A nanobody against an acyl-CoA thioesterase

The target was an acyl-CoA thioesterase from Alphaproteobacteria, possibly a single domain of the protein.

Target sequence: MGEDAFIWRRRVGFGDCDPARIAYTGKIPDFALEAIDAFWEDLLDGTNWFRMNVDLGIGCPFVHMEMDFKAPITPRTPLFCHVEPARLGTTSITFRVTGVQEERTCFVASFVAVFVREGELKKIPVPEHIRAALRGRFAHLRET

The site was a patch of strands bordered by loops. The binder was a nanobody, and both chains are numbered sequentially here, with no antibody numbering scheme.

Starting binder sequence: EVQLVESGGGLVQAGGSLRLSCVASGIDDGLPFMAWYRQPPGNERDWVATIDIVRIRYADSVKGRFTVSRDNAKNTLYLQMNSLEPEDTATYYCWDKYNKIWGQGTLVTVSS

Here is the predicted structure of the unmutated complex.
Amino acid sequence: MGEDAFIWRRRVGFGDCDPARIAYTGKIPDFALEAIDAFWEDLLDGTNWFRMNVDLGIGCPFVHMEMDFKAPITPRTPLFCHVEPARLGTTSITFRVTGVQEERTCFVASFVAVFVREGELKKIPVPEHIRAALRGRFAHLRET
Amino acid sequence: EVQLVESGGGLVQAGGSLRLSCVASGIDDGLPFMAWYRQPPGNERDWVATIDIVRIRYADSVKGRFTVSRDNAKNTLYLQMNSLEPEDTATYYCWDKYNKIWGQGTLVTVSS
């Protein structure tokens, strides 16, 4: 059975770029965060980060991020972001995000988010409907 | 309009090799998420291999015998099939998972 990876396309505009015609370094984490939001929307049948907070009362703040920059990102072609859960803990999820232009890897990133009840700073377990959706789509997902 | 056309199928003796092609047209963003499936006669469509922007994966039944590759200059996906066995007999389809488009298929028959 094949892995059901998520790939999200983002047009890179001149507004994303510095005078040297490459994306600002500080913008690149935003590309990855947008891709993760699109991942949630795809996984949860239209429920993105905003609706998770306001409709479900669940916050999913990030507590760790790291990113390796491999190549410049230009506005010449779209950026494709590959998003996958690398690990699912009791209260947390780790995302691996890889950005690619024209088969050239531009960045590799890791993001850790925790689940909280909206308005609280206390961690909650990953909601069961989210855990089930992740298990159903990612058969080899590492759980701890 | 995106279209996928497979070619390269035919009759081959067991132990032989065959290379399938899948040519995409109407594509301007490349082929970020492609797969090969096969449908044996009288059976359901089975996953064979997937190539995306990060990795290539194979079904256990074809690992070590089949190789997927991509030529973006030609918008073409390939399936190199070596050490073919009669159970590899099937209609082979390429699948563009990103655009959700199937090809029409190419028949591979492996004789003993």

The target's strands offered a largely nonpolar surface made of I7, F80, H82, T98 and V100, with charged R9 and E84 alongside. The binder met it with CDR1, CDR2 and CDR3, plus a little framework. Every structure and binding effect described here was computed, and none was measured. Each design was made from, and compared with, the best sequence so far, called the parent sequence.

1. The substitution I53->T, in CDR2, greatly reduced predicted binding. The isoleucine had rested against target I7, F80, H82 and V100, whereas the threonine design could not be placed reliably on the target. Threonine is smaller and carries a hydroxyl, so it probably made a poor cover for this nonpolar surface.

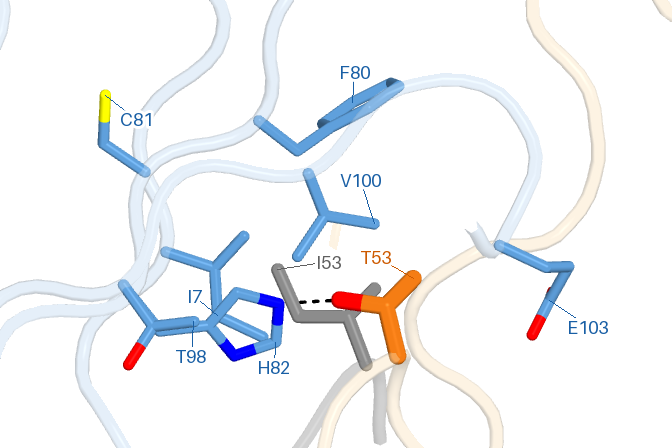
I53->T is shown near target I7, F80, H82 and V100, with the old side chain gray, the new one orange and target residues blue. Each close-up shows one of several predicted models, with close polar atoms joined by dashes; some don't hold up in repeat predictions, and the text doesn't count them.

2. With F33->Y in CDR1 and Y98->F in CDR3, predicted binding fell sharply. Binder F33 had touched target A5 and I7, and Y98 had touched I7 and F80. One ring gained a hydroxyl and the other lost one, and no dependable binding mode remained. The loss could not be assigned to either substitution.

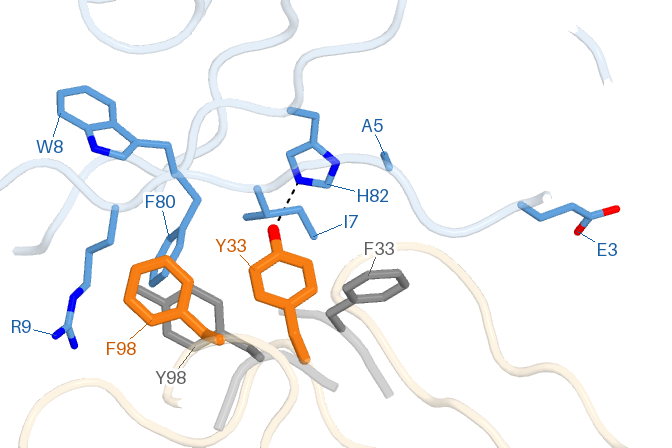
F33->Y and Y98->F are shown with target A5, I7, R9 and F80.

3. P32->I, in CDR1, improved predicted binding. Proline had reached only target F80, while isoleucine reached I7 as well, plausibly because its branched side chain covered more of the nonpolar patch. Elsewhere, binder R57 gained contact with target H140, and binder K97 with target E3. This design became the parent sequence.

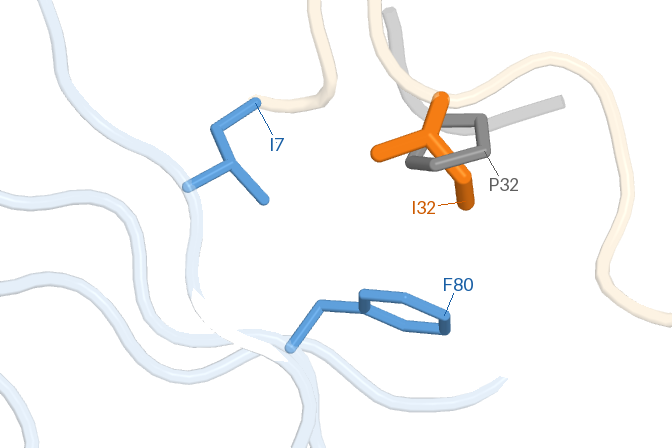
P32->I is shown beside target I7 and F80.

4. Combining D29->H in CDR1 with R57->N in CDR2 greatly reduced predicted binding. Binder D29 had formed a salt bridge with target R9 and leaned on F80. Binder R57 had formed a salt bridge with target D4 and a hydrogen bond with H140. Removing both charges may explain why the model found no convincing complex, though their separate effects were unresolved.

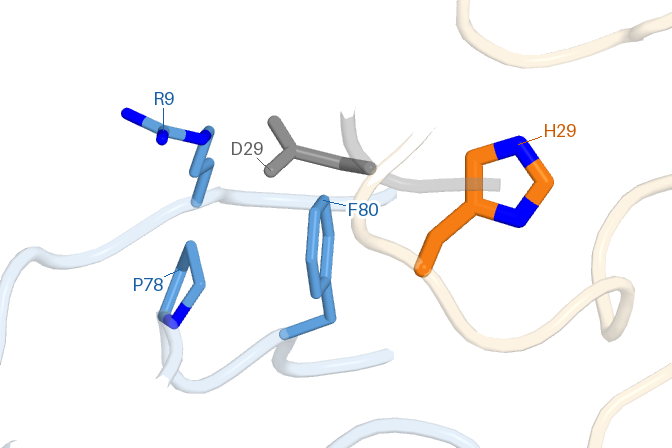
D29->H is shown with target R9, P78 and F80.

5. Predicted binding was essentially unchanged by I32->L and F33->N. Leucine kept the contact with target F80 but lost I7, while asparagine still touched I7 and added a hydrogen bond to the backbone of target A5. Binder R57 shifted from target D4 to E3, and binder K97 left E3. Gains and losses may have cancelled, and an aromatic ring at position 33 appeared dispensable in this combination. The parent sequence was retained.

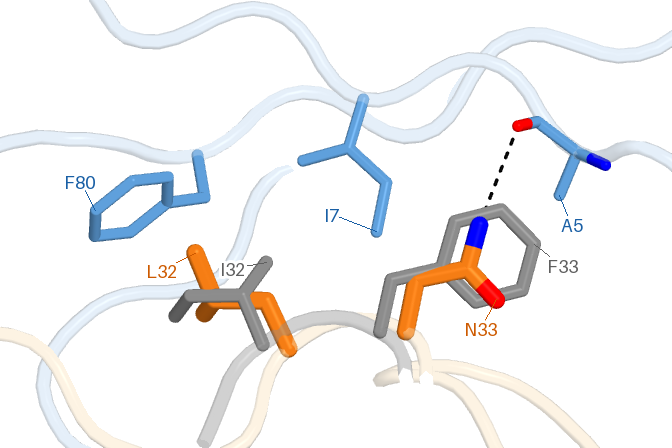
I32->L and F33->N are shown near target A5, I7 and F80.

6. D52->E, in CDR2, caused a large reduction in predicted binding. The aspartate had made a hydrogen bond to target H82, but with glutamate the binder's position became uncertain. Since the charge was the same, the likely difficulty was reach: one extra methylene can carry a carboxylate past its partner or crowd its neighbors.

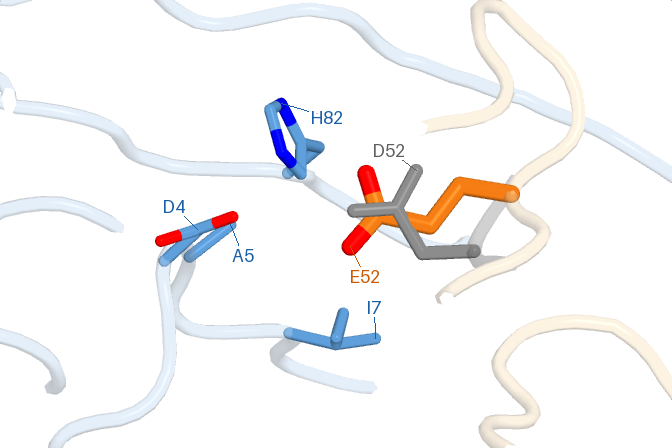
D52->E is shown with target D4, A5, I7 and H82.

7. The pair I32->F and I53->M left predicted binding greatly reduced. Both isoleucines had lain against target I7 and F80, with I53 also covering H82 and V100. The replacements were still hydrophobic, yet gave no trustworthy complex. Shape therefore seemed to matter, although either the bulky ring or the flexible methionine could have been responsible.

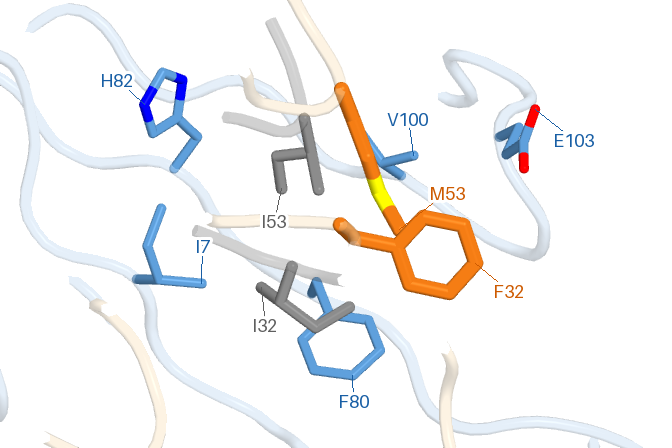
I32->F and I53->M are shown against target I7, F80, H82 and V100.

8. After I56->K, in CDR2, predicted binding was about the same. Neither side chain made a lasting contact with the target, which probably explains why a new charge was tolerated. Binder Y98 lost its contact with target F80, at no evident cost. The parent sequence stayed as it was.

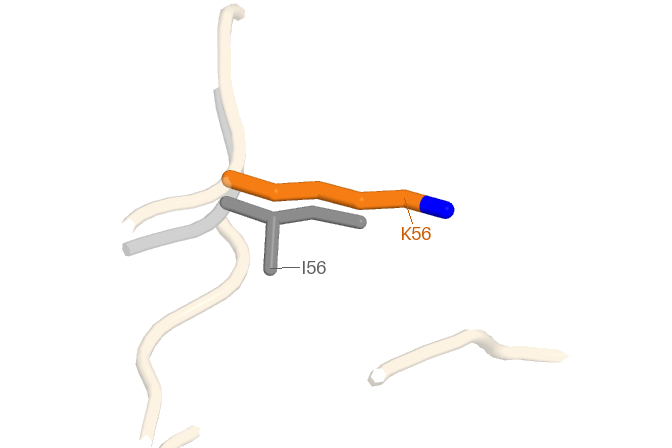
I56->K is shown with no target residue near enough to be drawn.

9. V54->M, also in CDR2, reduced predicted binding severely. Valine had sat against target H82 and T98, and the methionine design had no well-defined placement. A compact side chain apparently fitted there, whereas a longer one may have pushed the loop away from the strands.

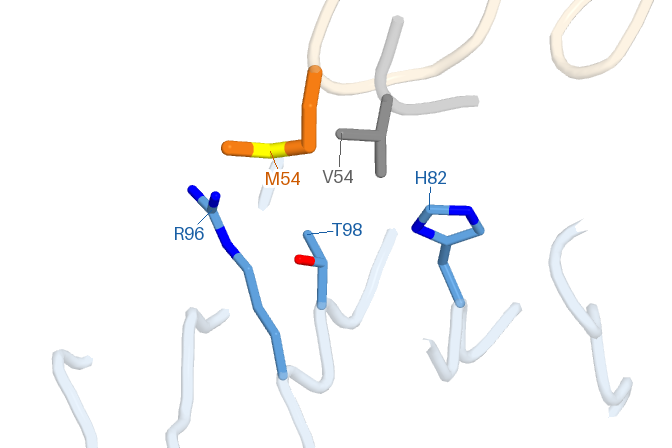
V54->M is shown with target H82, R96 and T98.

10. With Y98->I, predicted binding was reduced. Tyrosine had spanned target I7 and F80, but isoleucine reached only I7. A broad ring probably covered this surface better than a short aliphatic group, although design 8 had lost the F80 contact without a similar penalty.

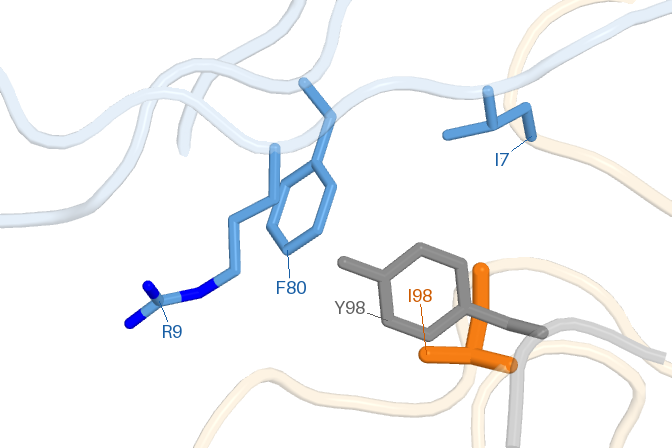
Y98->I is shown near target I7, R9 and F80.

11. The substitution D29->Y reduced predicted binding. Tyrosine kept the contact with target F80 and added P78, but gave up the salt bridge to R9. Elsewhere, binder R57 packed less against target D4, and binder R55 no longer lay near the like charge of target R96. The extra packing apparently did not repay the lost charge pair.

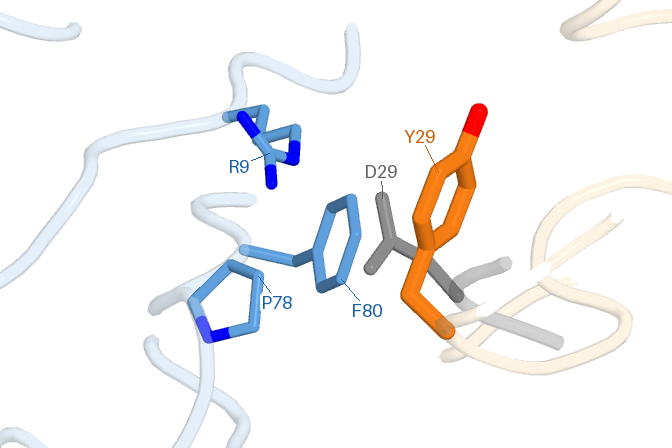
D29->Y is shown beside target R9, P78 and F80.

12. Together, I56->K and Y98->W improved predicted binding. Tryptophan kept the contacts with target I7 and F80 and extended to R9, whose long, positive side chain can lie favorably against an indole ring. Lysine again had no lasting contact, and it had been neutral alone in design 8, so tryptophan was the likely source of the gain. The salt bridges also rearranged: binder R57 moved from target D4 to E84, and binder K97 left E3 to pair with D4. Both substitutions entered the new parent sequence.

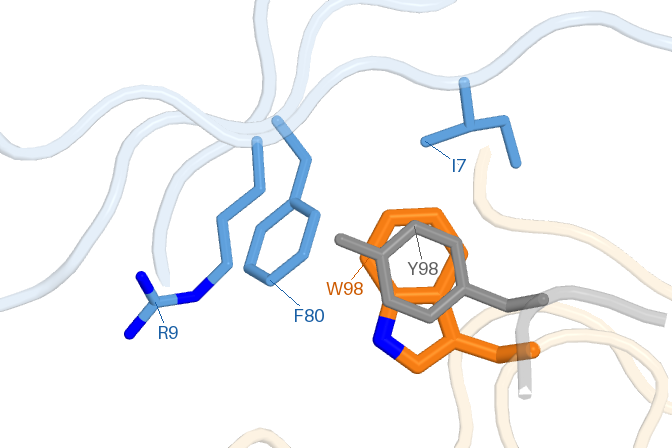
Y98->W is shown with target I7, R9 and F80.

13. Predicted binding was reduced by W98->L. Where tryptophan had covered target I7, R9 and F80, leucine only grazed I7 and F80. Binder Y37 and W95 gained hydrogen bonds to target E3, while binder K97 lost its salt bridge to D4. As in design 10, an aliphatic side chain seemed too small to replace the ring.

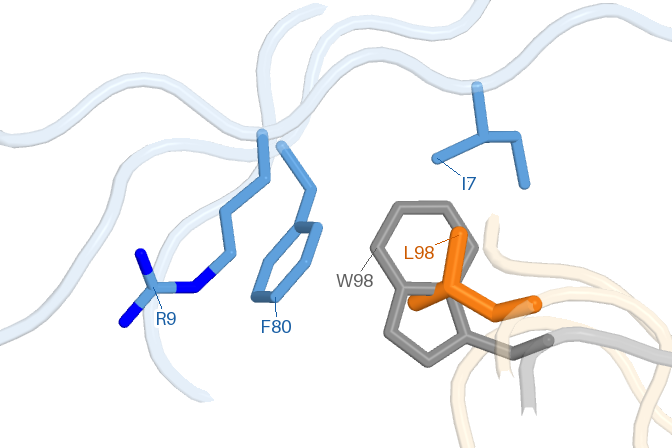
W98->L is shown near target I7, R9 and F80.

14. I53->N brought a steep reduction in predicted binding. Asparagine still touched target H82 and V100, but lost I7 and F80. It made a hydrogen bond to H82, while binder D52 lost its own and merely rested against that residue. The design thus traded one hydrogen bond for another and gave up nonpolar contact, consistent with the result for threonine.

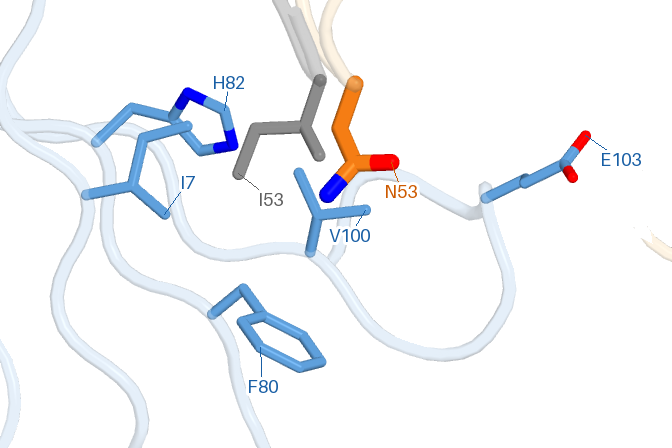
I53->N is shown with target I7, F80, H82 and V100.

15. When I32->P was combined with W98->L, predicted binding was greatly reduced. Both new side chains touched only target F80, so both positions lost I7 and position 98 also lost R9. The drop exceeded that for W98->L alone, suggesting again that isoleucine served better than proline at position 32.

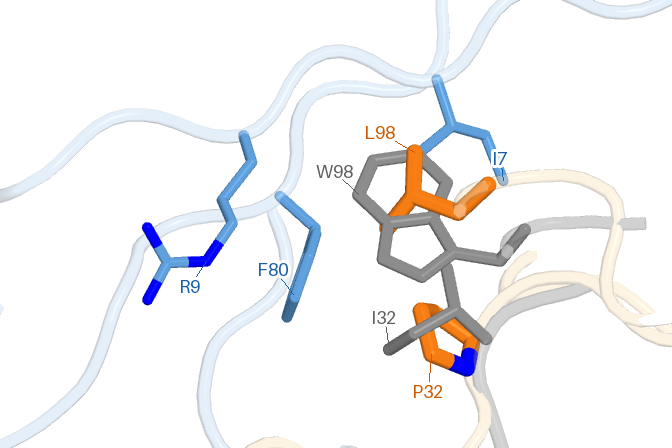
I32->P and W98->L are shown beside target I7, R9 and F80.

16. R55->G in CDR2, with W98->I, also reduced predicted binding by a wide margin. Binder R55 had formed a salt bridge with target E84, and W98 had covered target I7, R9 and F80. No credible arrangement was found without them. Isoleucine at 98 had cost less in design 10, so the lost charge or glycine's flexibility may have contributed, but that design had a different parent sequence and R55->G was never tried alone.

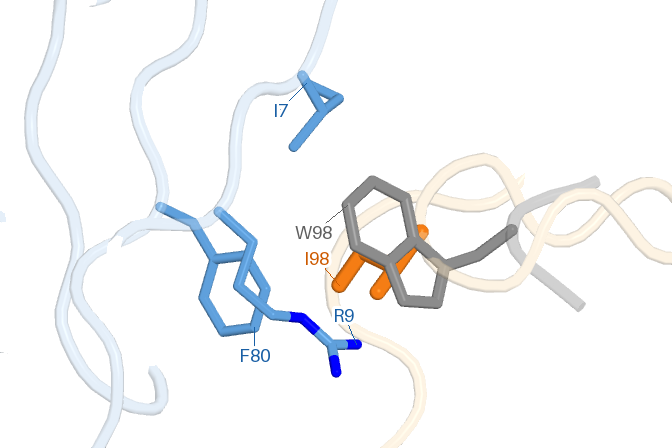
W98->I is shown with target I7, R9 and F80.

The best sequence was design 12, carrying P32->I, I56->K and Y98->W. Its predicted binding was greatly improved over the start, and its interface was modelled with moderate confidence.

Final binder sequence: EVQLVESGGGLVQAGGSLRLSCVASGIDDGLIFMAWYRQPPGNERDWVATIDIVRKRYADSVKGRFTVSRDNAKNTLYLQMNSLEPEDTATYYCWDKWNKIWGQGTLVTVSS

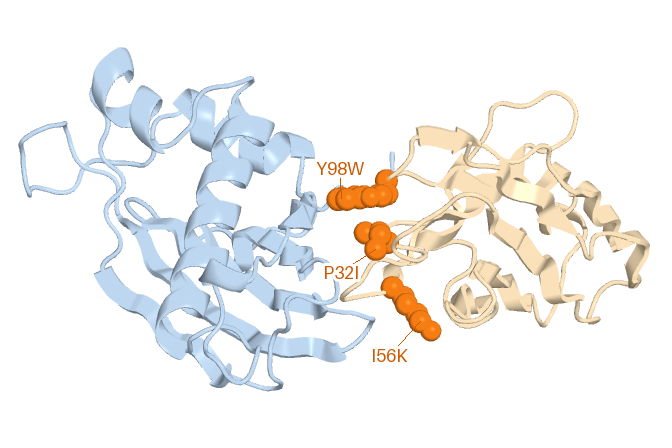
The whole final complex is shown with the target pale blue, the binder pale orange and the side chains that differ from the start as orange spheres.

What the predictions favored for this target was well-fitted nonpolar cover over its I7 and F80. On the binder, that meant isoleucine at 53, isoleucine in preference to proline at 32, and a large aromatic at 98, where tryptophan also reached target R9. Near target H82, they favored the short side chains of binder D52 and V54. Around this core, they favored an acid at binder position 29 facing target R9. Binder R55, R57 and K97 paired with the target's acidic E84, E3 and D4, though none was tested alone. Position 56 accepted either isoleucine or lysine, and position 33 tolerated asparagine alongside L32. The changes to avoid, by these predictions, were polar residues at 53, longer side chains at 52 or 54, aliphatic residues at 98, and loss of the charge at 29.